# Mutating a minibinder against a YwqJ-like deaminase

The target is a YwqJ-like deaminase from Listeria booriae.

Target sequence: MDGLEILDTGFVRNIDESASIGSKLTDETAGELSRLDILRQKYGKISPEELNQRINLRSETAQALQDLKATGIGKNKLGPAFAGVYDKKTGEYYYAINDFMGEIPELHPLLDKRLLDMPQDVIDSYTFTKGAGSHAEVLALNKALQANPTASIEDFMVNVIRTGQAKTKPLGMMFDRCPHCAYLTEGFKFISEGIKIAK

Starting binder: QLSEEEYYAQQRKRLKKILKEAAEAAKEEGDSDKAFIDYLKSSKGFSGEELYNLLEDITMERKRPDISSEYRSQLIKARQIIMNYLVAQ

The two are predicted to dock like this:
């Protein structure tokens, strides 16, 4: 447990996956599975290259958030979510925070079409009006898609983390997509979303 | 109360200490990489998930411009040892 303390708040961590996923596992394995084991169970054996890419994206996202905070950005402007996107073809990273007070940017045609096509039941399933959490990953992906027009969905990895503004949503806590963002970003690889691991 | 900056500094010191202790525990061993991992798992109690998260911390730390070349080499080696272990599991 000493390592968890060293890692919890000094570095952005994805260790705060919900403990409830552990209840889906057999009793014999629930306390022994790591995040890596869960990823392997779901996606097969992860290559050294993919593991490295996942670790780098998590590290770069965490570092970029720390750098942004160091600029003295106000808590209201920073918001609850921070996203990092990695383009595997170019090696470039793109970042965003929520932008609830600014103009919604022009979306890349892929995202714009999905927004226009969004089913009414998906629209109605989420009433959050401030765009927190749900906009950071869309904004970061929008930057990445616009920067590399020849890219495909498979070229990107996405990471979304909590900024630690609310006491119930600590720094580095993983951030599940809202229903709107889940629809808009369907098919993109989110490196730890939806995994709830027993601690 | 620690500022966020002070907290980060404290966590960076803890990381350096843990890696130094693991390297020292492995120093005289025939399979030093295994001894390094065994120290982290047995003596510090790191789970596989905690080793995965330790890779994040090592990766962030090694990119900092203000660390010594000796410490950067330790971070690179530790990263490789942990990465190889996790991939082999």
């Amino acid at each position: 447990m000493d390592g968890l303390e060293i890692l919890d708040t000094g570095f952005v961590r994805n260790i705060d996956e919900s403990a409830s996923i552990g209840s889906k596992l057999t009793d014999e394995t629930a306390g022994e599975l790591s995040r890596l084991d869960i990823l392997r169970q779901k996606y097969g054996k992860i290559s050294p290259e993919e593991l490295n890419q996942r670790i780098n994206l998590r590290s770069e996202t965490a570092q970029a958030l720390q750098d942004l905070k160091a600029t003295g950005i106000g808590k209201n402007k920073l918001g609850p979510a921070f996203a990092g996107v990695y383009d595997k073809k170019t090696g470039e990273y793109y970042y965003a925070i929520n932008d609830f007070m600014g103009e919604i940017p022009e979306l890349h045609p892929l995202l714009d079409k999905r927004l226009l096509d969004m089913p009414q039941d998906v629209i109605d399933s989420y009433t959050f009006t401030k765009g927190a959490g749900s906009h950071a990953e869309v904004l970061a992906l929008n930057k990445a898609l616009q920067a590399n027009p020849t890219a495909s969905i498979e070229d990107f990895m996405v990471n979304v983390i909590r900024t630690g503004q609310a006491k119930t949503k600590p720094l580095g806590m993983m951030f599940d997509r809202c229903p709107h963002c889940a629809y808009l970003t369907e098919g993109f690889k989110f490196i730890s979303e939806g995994i709830k691991i027993a601690k | 109360q620690l500022s966020e900056e002070e907290y980060y500094a404290q966590q960076r010191k803890r990381l350096k200490k843990i890696l130094k202790e693991a390297a020292e525990a492995a120093k005289e061993e025939g399979d030093s990489d295994k001894a390094f991992i065994d120290y982290l798992k047995s003596s510090k109690g790191f789970s596989g998930e905690e080793l995965y998260n330790l890779l994040e911390d090592i990766t962030m730390e090694r990119k900092r411009p203000d660390i010594s070349s000796e410490y950067r080499s330790q971070l690179i080696k530790a990263r490789q040892i942990i990465m190889n272990y996790l991939v082999a599991q």

Every structure and binding outcome here is a computed prediction, not a measurement.

## Phe46→Leu and Val87→Ala

Do the binder mutations Phe46→Leu and Val87→Ala improve binding? No, predicted binding worsens. Both shrink hydrophobic side chains, in a loop and helix 4 respectively. Neither the start nor this mutant docks reliably, so contacts cannot explain the result.

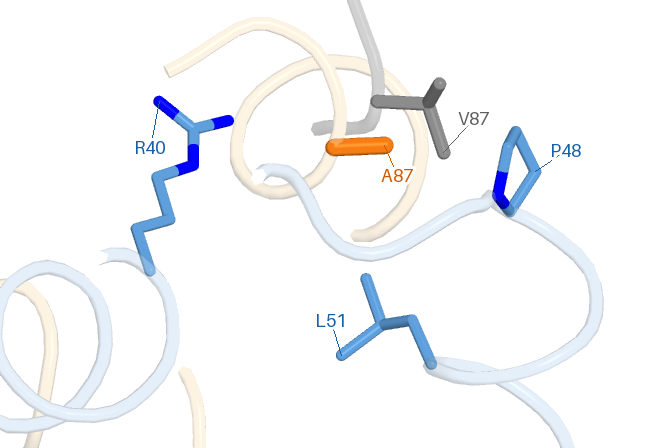
Val87→Ala, with the old side chain gray, the new one orange, and target Arg40, Pro48 and Leu51 blue. Throughout, dashed lines are the polar contacts of just the one model drawn; the text follows the consensus of the predictions, so the two can differ.

## Ile18→Trp and Arg79→Ser

Keep or cut Ile18→Trp and Arg79→Ser? Cut; modelled binding weakens. Binder helix 1 gains bulk and helix 4 loses a positive charge, but no convincing interface emerges.

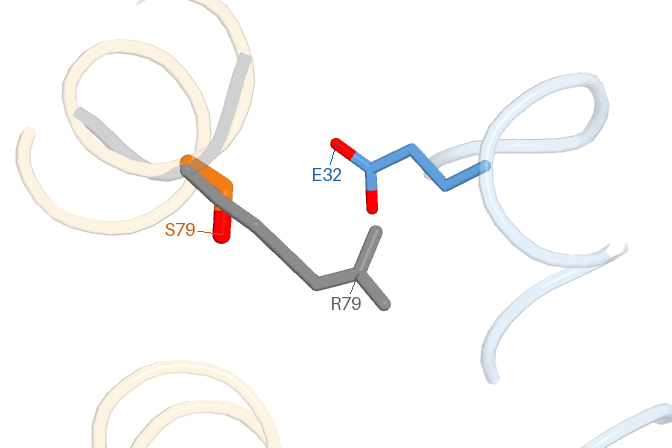
Arg79→Ser near target Glu32, with the old binder overlaid on the new pose.

## Tyr52→Trp and Arg79→Phe

Should Tyr52→Trp with Arg79→Phe be avoided? Yes, expected binding drops. With these aromatic replacements in helices 3 and 4, the binder's placement remains uncertain.

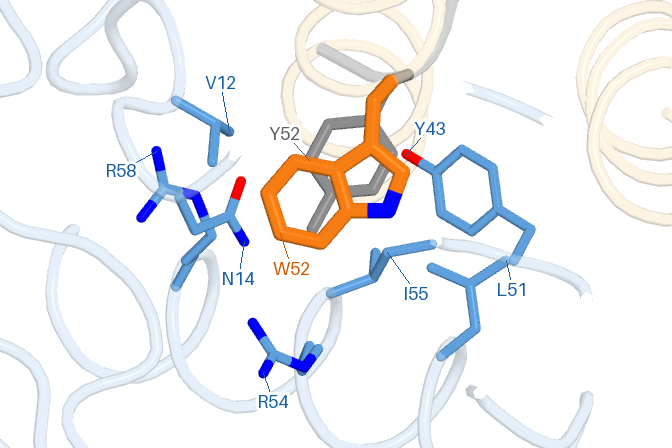
Tyr52→Trp near target Leu51, Arg54, Ile55 and Arg58.

## Glu49→Phe and Leu86→Trp

Do Glu49→Phe and Leu86→Trp help? No, they worsen predicted binding. Large rings on binder helices 3 and 4 offer more nonpolar surface, yet yield no dependable pose.

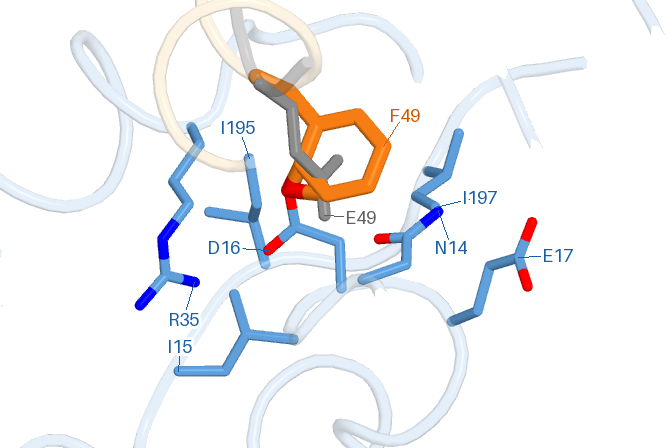
Glu49→Phe near target Asn14, Ile15 and Arg35.

## Lys44→Met and Arg64→Trp

What is the call on Lys44→Met and Arg64→Trp? Cut; computed binding worsens. Hydrophobic residues replace positive ones in binder helix 2 and a loop, and docking stays unresolved. The start remains the working design.

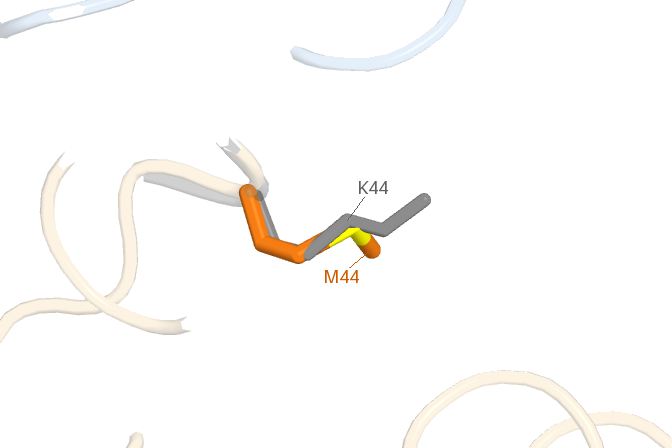
Lys44→Met, with the old binder overlaid on the new pose and no target residue nearby.

## Tyr8→Ile and Leu54→Met

Should Tyr8→Ile with Leu54→Met be avoided? No, the pair boosts predicted binding, and this mutant becomes the working design. The binder now takes a defined position: Ile8 in helix 1 rests against target Phe11, while Met54 in helix 3 grazes target Thr9. A compact, branched hydrocarbon may fit against that aromatic ring better than tyrosine, although neither mutation is tested alone.

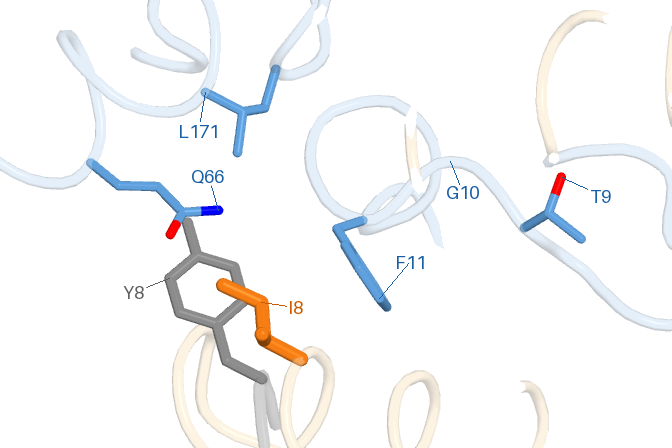
Tyr8→Ile near target Thr9, Phe11 and Gln66.

## Leu2→Tyr and Ser47→Met

Do Leu2→Tyr and Ser47→Met improve binding? No, it is predicted to be far worse. Neither binder loop position has a lasting target contact beforehand, so contacts do not explain why the pose becomes unreliable.

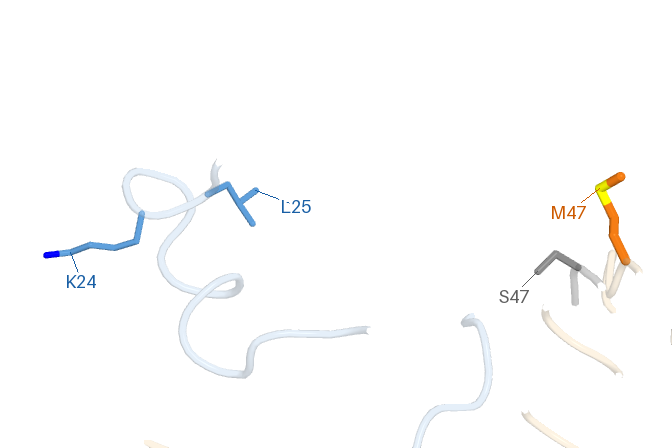
Ser47→Met near target Lys24 and Leu25.

## Arg14→His and Lys63→Ser

Keep or cut Arg14→His and Lys63→Ser? Cut; modelled binding falls sharply. Binder Arg14 in helix 1 has no consistent target partner, but Lys63 in helix 3 forms a salt bridge with target Glu60. Short, uncharged serine cannot replace that bridge, which may contribute to the mutant's uncertain docking.

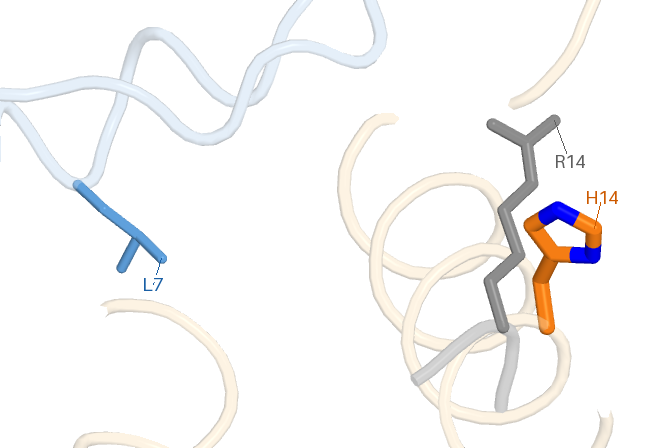
Arg14→His near target Leu7.

## Leu15→Phe and Leu55→His

Should Leu15→Phe with Leu55→His be avoided? Yes, predicted binding drops steeply. Beforehand, binder Leu15 in helix 1 brushes target Phe11, and Leu55 in helix 3 lies against target Ile55. Afterward, no pose is trustworthy. Polar histidine may suit that hydrophobic neighbor poorly, or phenylalanine may crowd its surroundings.

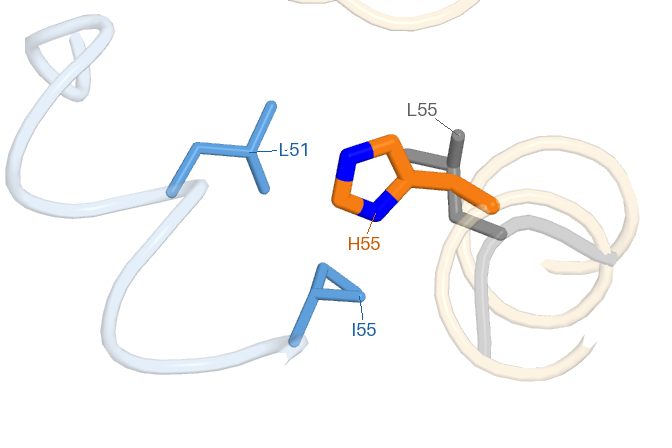
Leu55→His overlaid on the earlier pose, near target Leu51 and Ile55.

## Tyr7→Glu and Glu50→Asp

Do Tyr7→Glu and Glu50→Asp improve binding? Yes, in the prediction, and both join the working design. In binder helix 1, Tyr7 hydrogen-bonds to target Asp8 and the Asn14 backbone and packs against target Asn14 and Ile15; Glu7 holds none of these contacts. In helix 3, Asp50 trades glancing contacts with target Leu7 and Thr9 for one with Ser18.

The binder shifts, bringing its Met54 onto target Phe11 as its Arg12 and Met60 leave that ring and its Glu4 leaves target Leu171. The benefit may come from this repositioning, since the local contacts do not explain it.

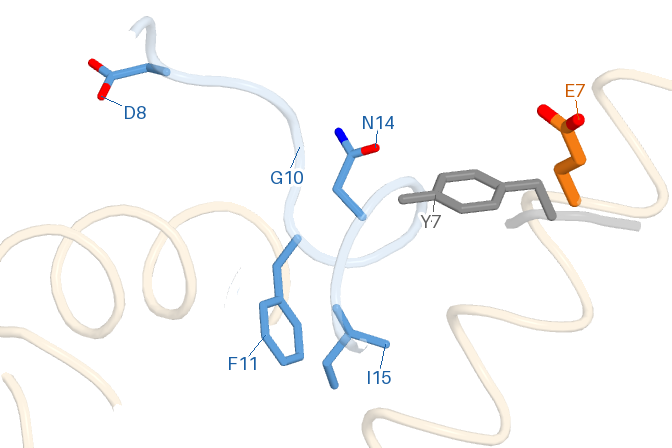
Tyr7→Glu near target Asp8, Asn14 and Ile15.

## Phe46→Leu and Leu55→Ala

Keep or cut Phe46→Leu and Leu55→Ala? Keep; computed binding improves, and the working design takes both. Binder loop residue 46 lets go of target Phe11, and Ala55 only skims target Ile55, where leucine nestled. The pose adjusts: binder Ile8, Gln11 and Arg12 gather on target Phe11 as Met54 withdraws, while binder Tyr52 and Asn53 release target Arg58.

Smaller side chains may let helix 1 settle around the ring. Phe46→Leu also appears in the unsuccessful first mutant, so it does not guarantee a gain.

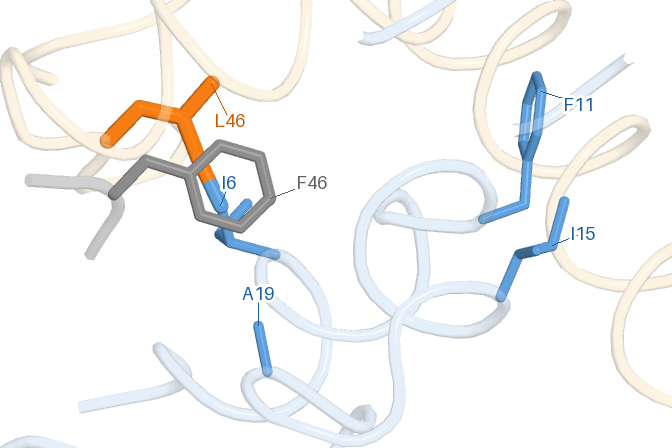
Phe46→Leu near target Ile6, Phe11, Ile15 and Ala19.

## Ile8→Tyr and Leu86→Met

Should Ile8→Tyr with Leu86→Met be avoided? Yes, expected binding falls a long way. Unlike Ile8, the restored binder tyrosine misses target Phe11 and merely grazes Gln66. Binder Met86 keeps leucine's packing with target Leu36 and Leu51 and adds a backbone hydrogen bond to Arg40. As the binder moves, its Gln11 and Arg12 also leave target Phe11, and its Glu49 loses a salt bridge to target Arg35. These losses plausibly outweigh the new contacts.

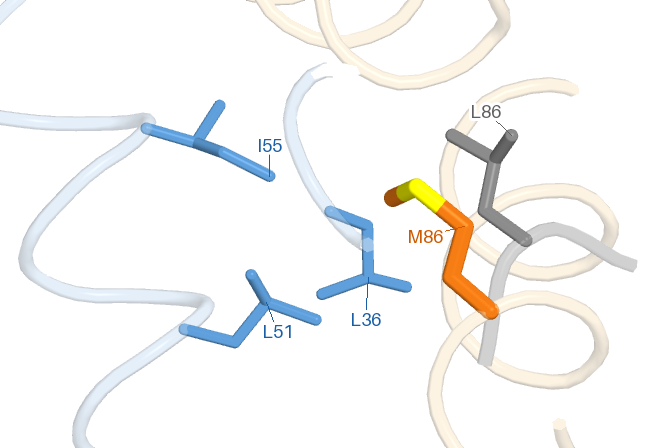
Leu86→Met near target Leu36, Leu51 and Ile55.

## Leu15→Gly and Arg79→Glu

Do Leu15→Gly and Arg79→Glu strengthen binding? No, predicted binding is much worse and docking becomes uncertain. In the working design, Leu15 presses against target Phe11, and Arg79 hydrogen-bonds to target Asn52 and Asn56. Glycine removes the packing side chain and tends to destabilize helices, while glutamate cannot donate arginine's hydrogen bonds. Either could be responsible.

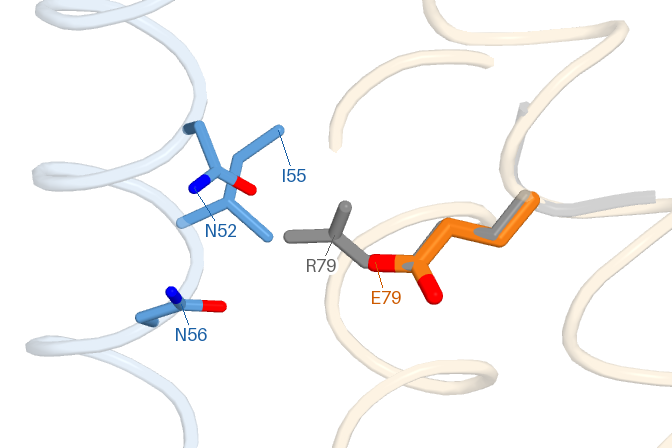
Arg79→Glu overlaid on the earlier pose, near target Asn52, Ile55 and Asn56.

## Met60→Arg and Met83→Phe

What is the call on Met60→Arg and Met83→Phe? Cut; modelled binding worsens. In binder helix 3, Arg60 retains methionine's contacts with target Ser59 and Ala62 and adds hydrogen bonds to Ser59 and Gln66, but loses Phe11 and Gln63. In helix 4, Phe83 adds target Pro48 to the existing Leu51, Asn52 and Ile55 contacts. The binder shifts, and its Ile8, Gln11 and Arg12 leave target Phe11, suggesting that covering this ring matters more than the additions.

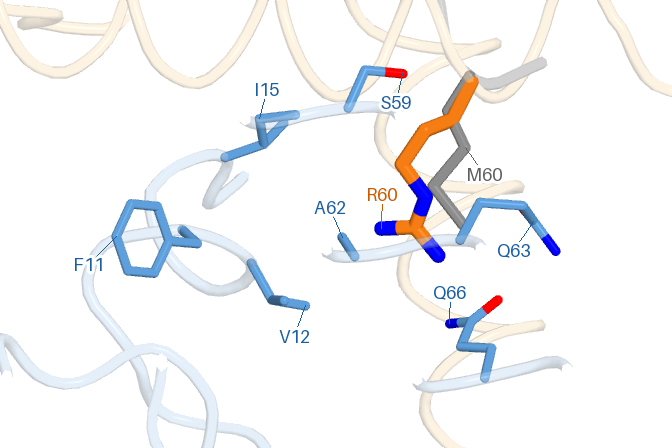
Met60→Arg near target Phe11, Ser59, Ala62 and Gln66.

## Lys44→Phe and Arg62→His

Should Lys44→Phe with Arg62→His be avoided? Yes, computed binding drops sharply and the pose is no longer dependable. Binder Lys44 has no stable target contact, and Arg62 in helix 3 only brushes target Asn56, so the contacts leave this large effect unexplained.

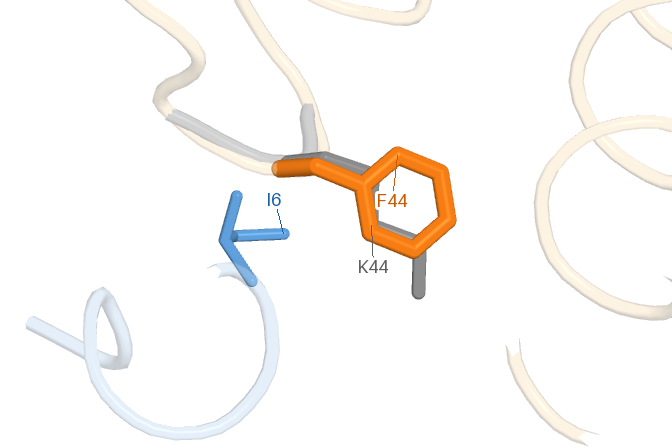
Lys44→Phe overlaid on the earlier pose, near target Ile6.

## Arg12→Gln and Asp57→Glu

Do Arg12→Gln and Asp57→Glu improve binding? No, they make predicted binding far worse. Binder Asp57 in helix 3 fits against target Gly10 and Phe11 and hydrogen-bonds to the backbone of Phe11 and Val12. Glu57 retains only the Phe11 packing, perhaps because its extra carbon misplaces the carboxylate. Binder Gln12 loses arginine's contact with target Phe11, and binder Ile8 and Gln11 slip off the ring too.

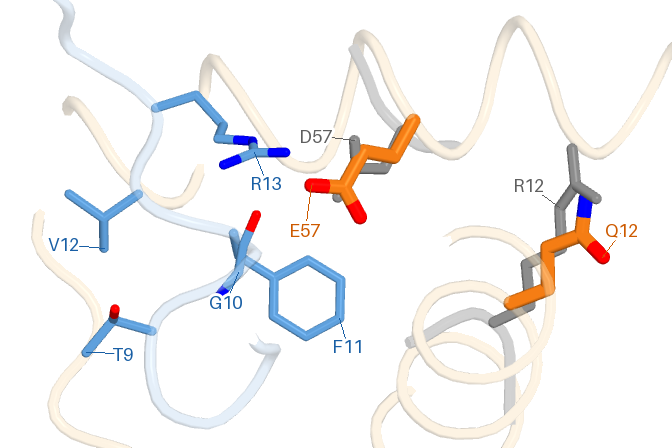
Asp57→Glu and Arg12→Gln near target Gly10, Phe11 and Val12.

## Glu4→Leu and Arg62→Ile

Keep or cut Glu4→Leu and Arg62→Ile? Cut; expected binding is much weaker, with no reliable placement. Binder Glu4 in helix 1 forms a salt bridge with target Lys69 that leucine cannot make. That may matter, but both mutants replacing binder Arg62 fare badly, despite its faint contact with target Asn56.

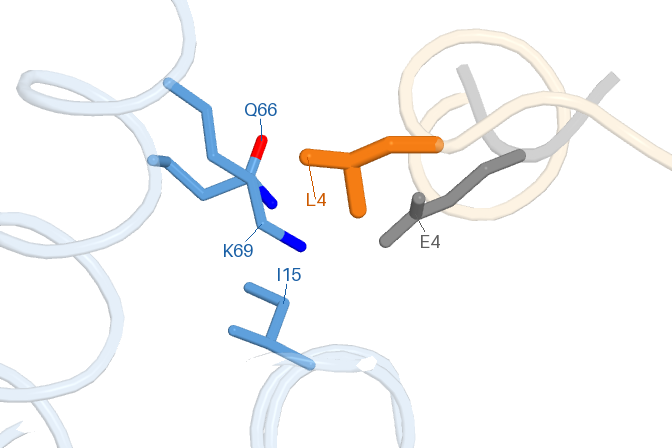
Glu4→Leu overlaid on the earlier pose, near target Ile15, Gln66 and Lys69.

## Ile8→Leu and Tyr52→Val

Should Ile8→Leu with Tyr52→Val be avoided? Yes, predicted binding drops heavily. Binder Tyr52 spans target Arg35, Leu36, Leu51 and Ile55, whereas the smaller valine reaches only Arg35. Binder residue 8 moves from target Phe11 to Gln66. Although binder Asn53 now meets target Phe11, binder Gln11 and Arg12 leave it, and Glu49 loses its bridge to target Arg35. Poorer shape matching at either position could explain the decline.

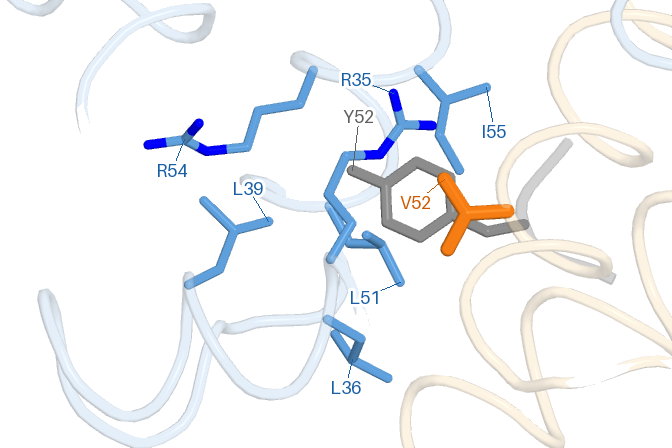
Tyr52→Val near target Arg35, Leu36, Leu51 and Ile55.

## What this target wants

The best design carries Tyr7→Glu, Tyr8→Ile, Phe46→Leu, Glu50→Asp, Leu54→Met and Leu55→Ala. It is predicted to bind far better than the start, through a confidently modelled interface.

Final binder: QLSEEEEIAQQRKRLKKILKEAAEAAKEEGDSDKAFIDYLKSSKGLSGEDLYNMAEDITMERKRPDISSEYRSQLIKARQIIMNYLVAQ

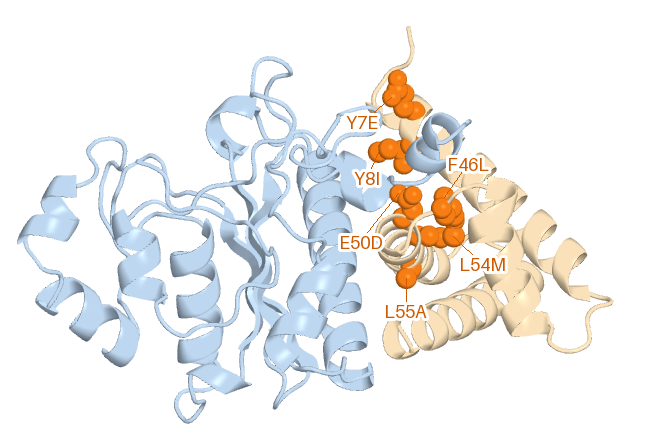
The final complex, with the target pale blue, the binder pale orange and side chains that differ from the start as orange spheres.

The predictions favor surrounding target Phe11 with the binder's hydrophobic Ile8, Leu15 and Met60 and the long side chains of Gln11 and Arg12. Beside them, a short acid, binder Asp57, hydrogen-bonds to the target backbone.

They also favor covering the target's Leu36, Pro48, Leu51 and Ile55 patch with an aromatic binder Tyr52 and nonpolar Met83, Leu86 and Val87. Charged binder residues complete the fit: Glu4 pairs with target Lys69, Glu49 with target Arg35, Glu56 with target Arg35 and Arg58, and Lys63 with target Glu60, while Arg79 hydrogen-bonds to target Asn52 and Asn56.

The predictions argue against uncovering target Phe11 for contacts elsewhere, lengthening binder Asp57, shrinking binder Tyr52 or removing those charged partners. At binder position 55, alanine is accommodated, whereas histidine accompanies a large predicted loss. Because every mutant changes two residues, these single-position preferences remain inferences.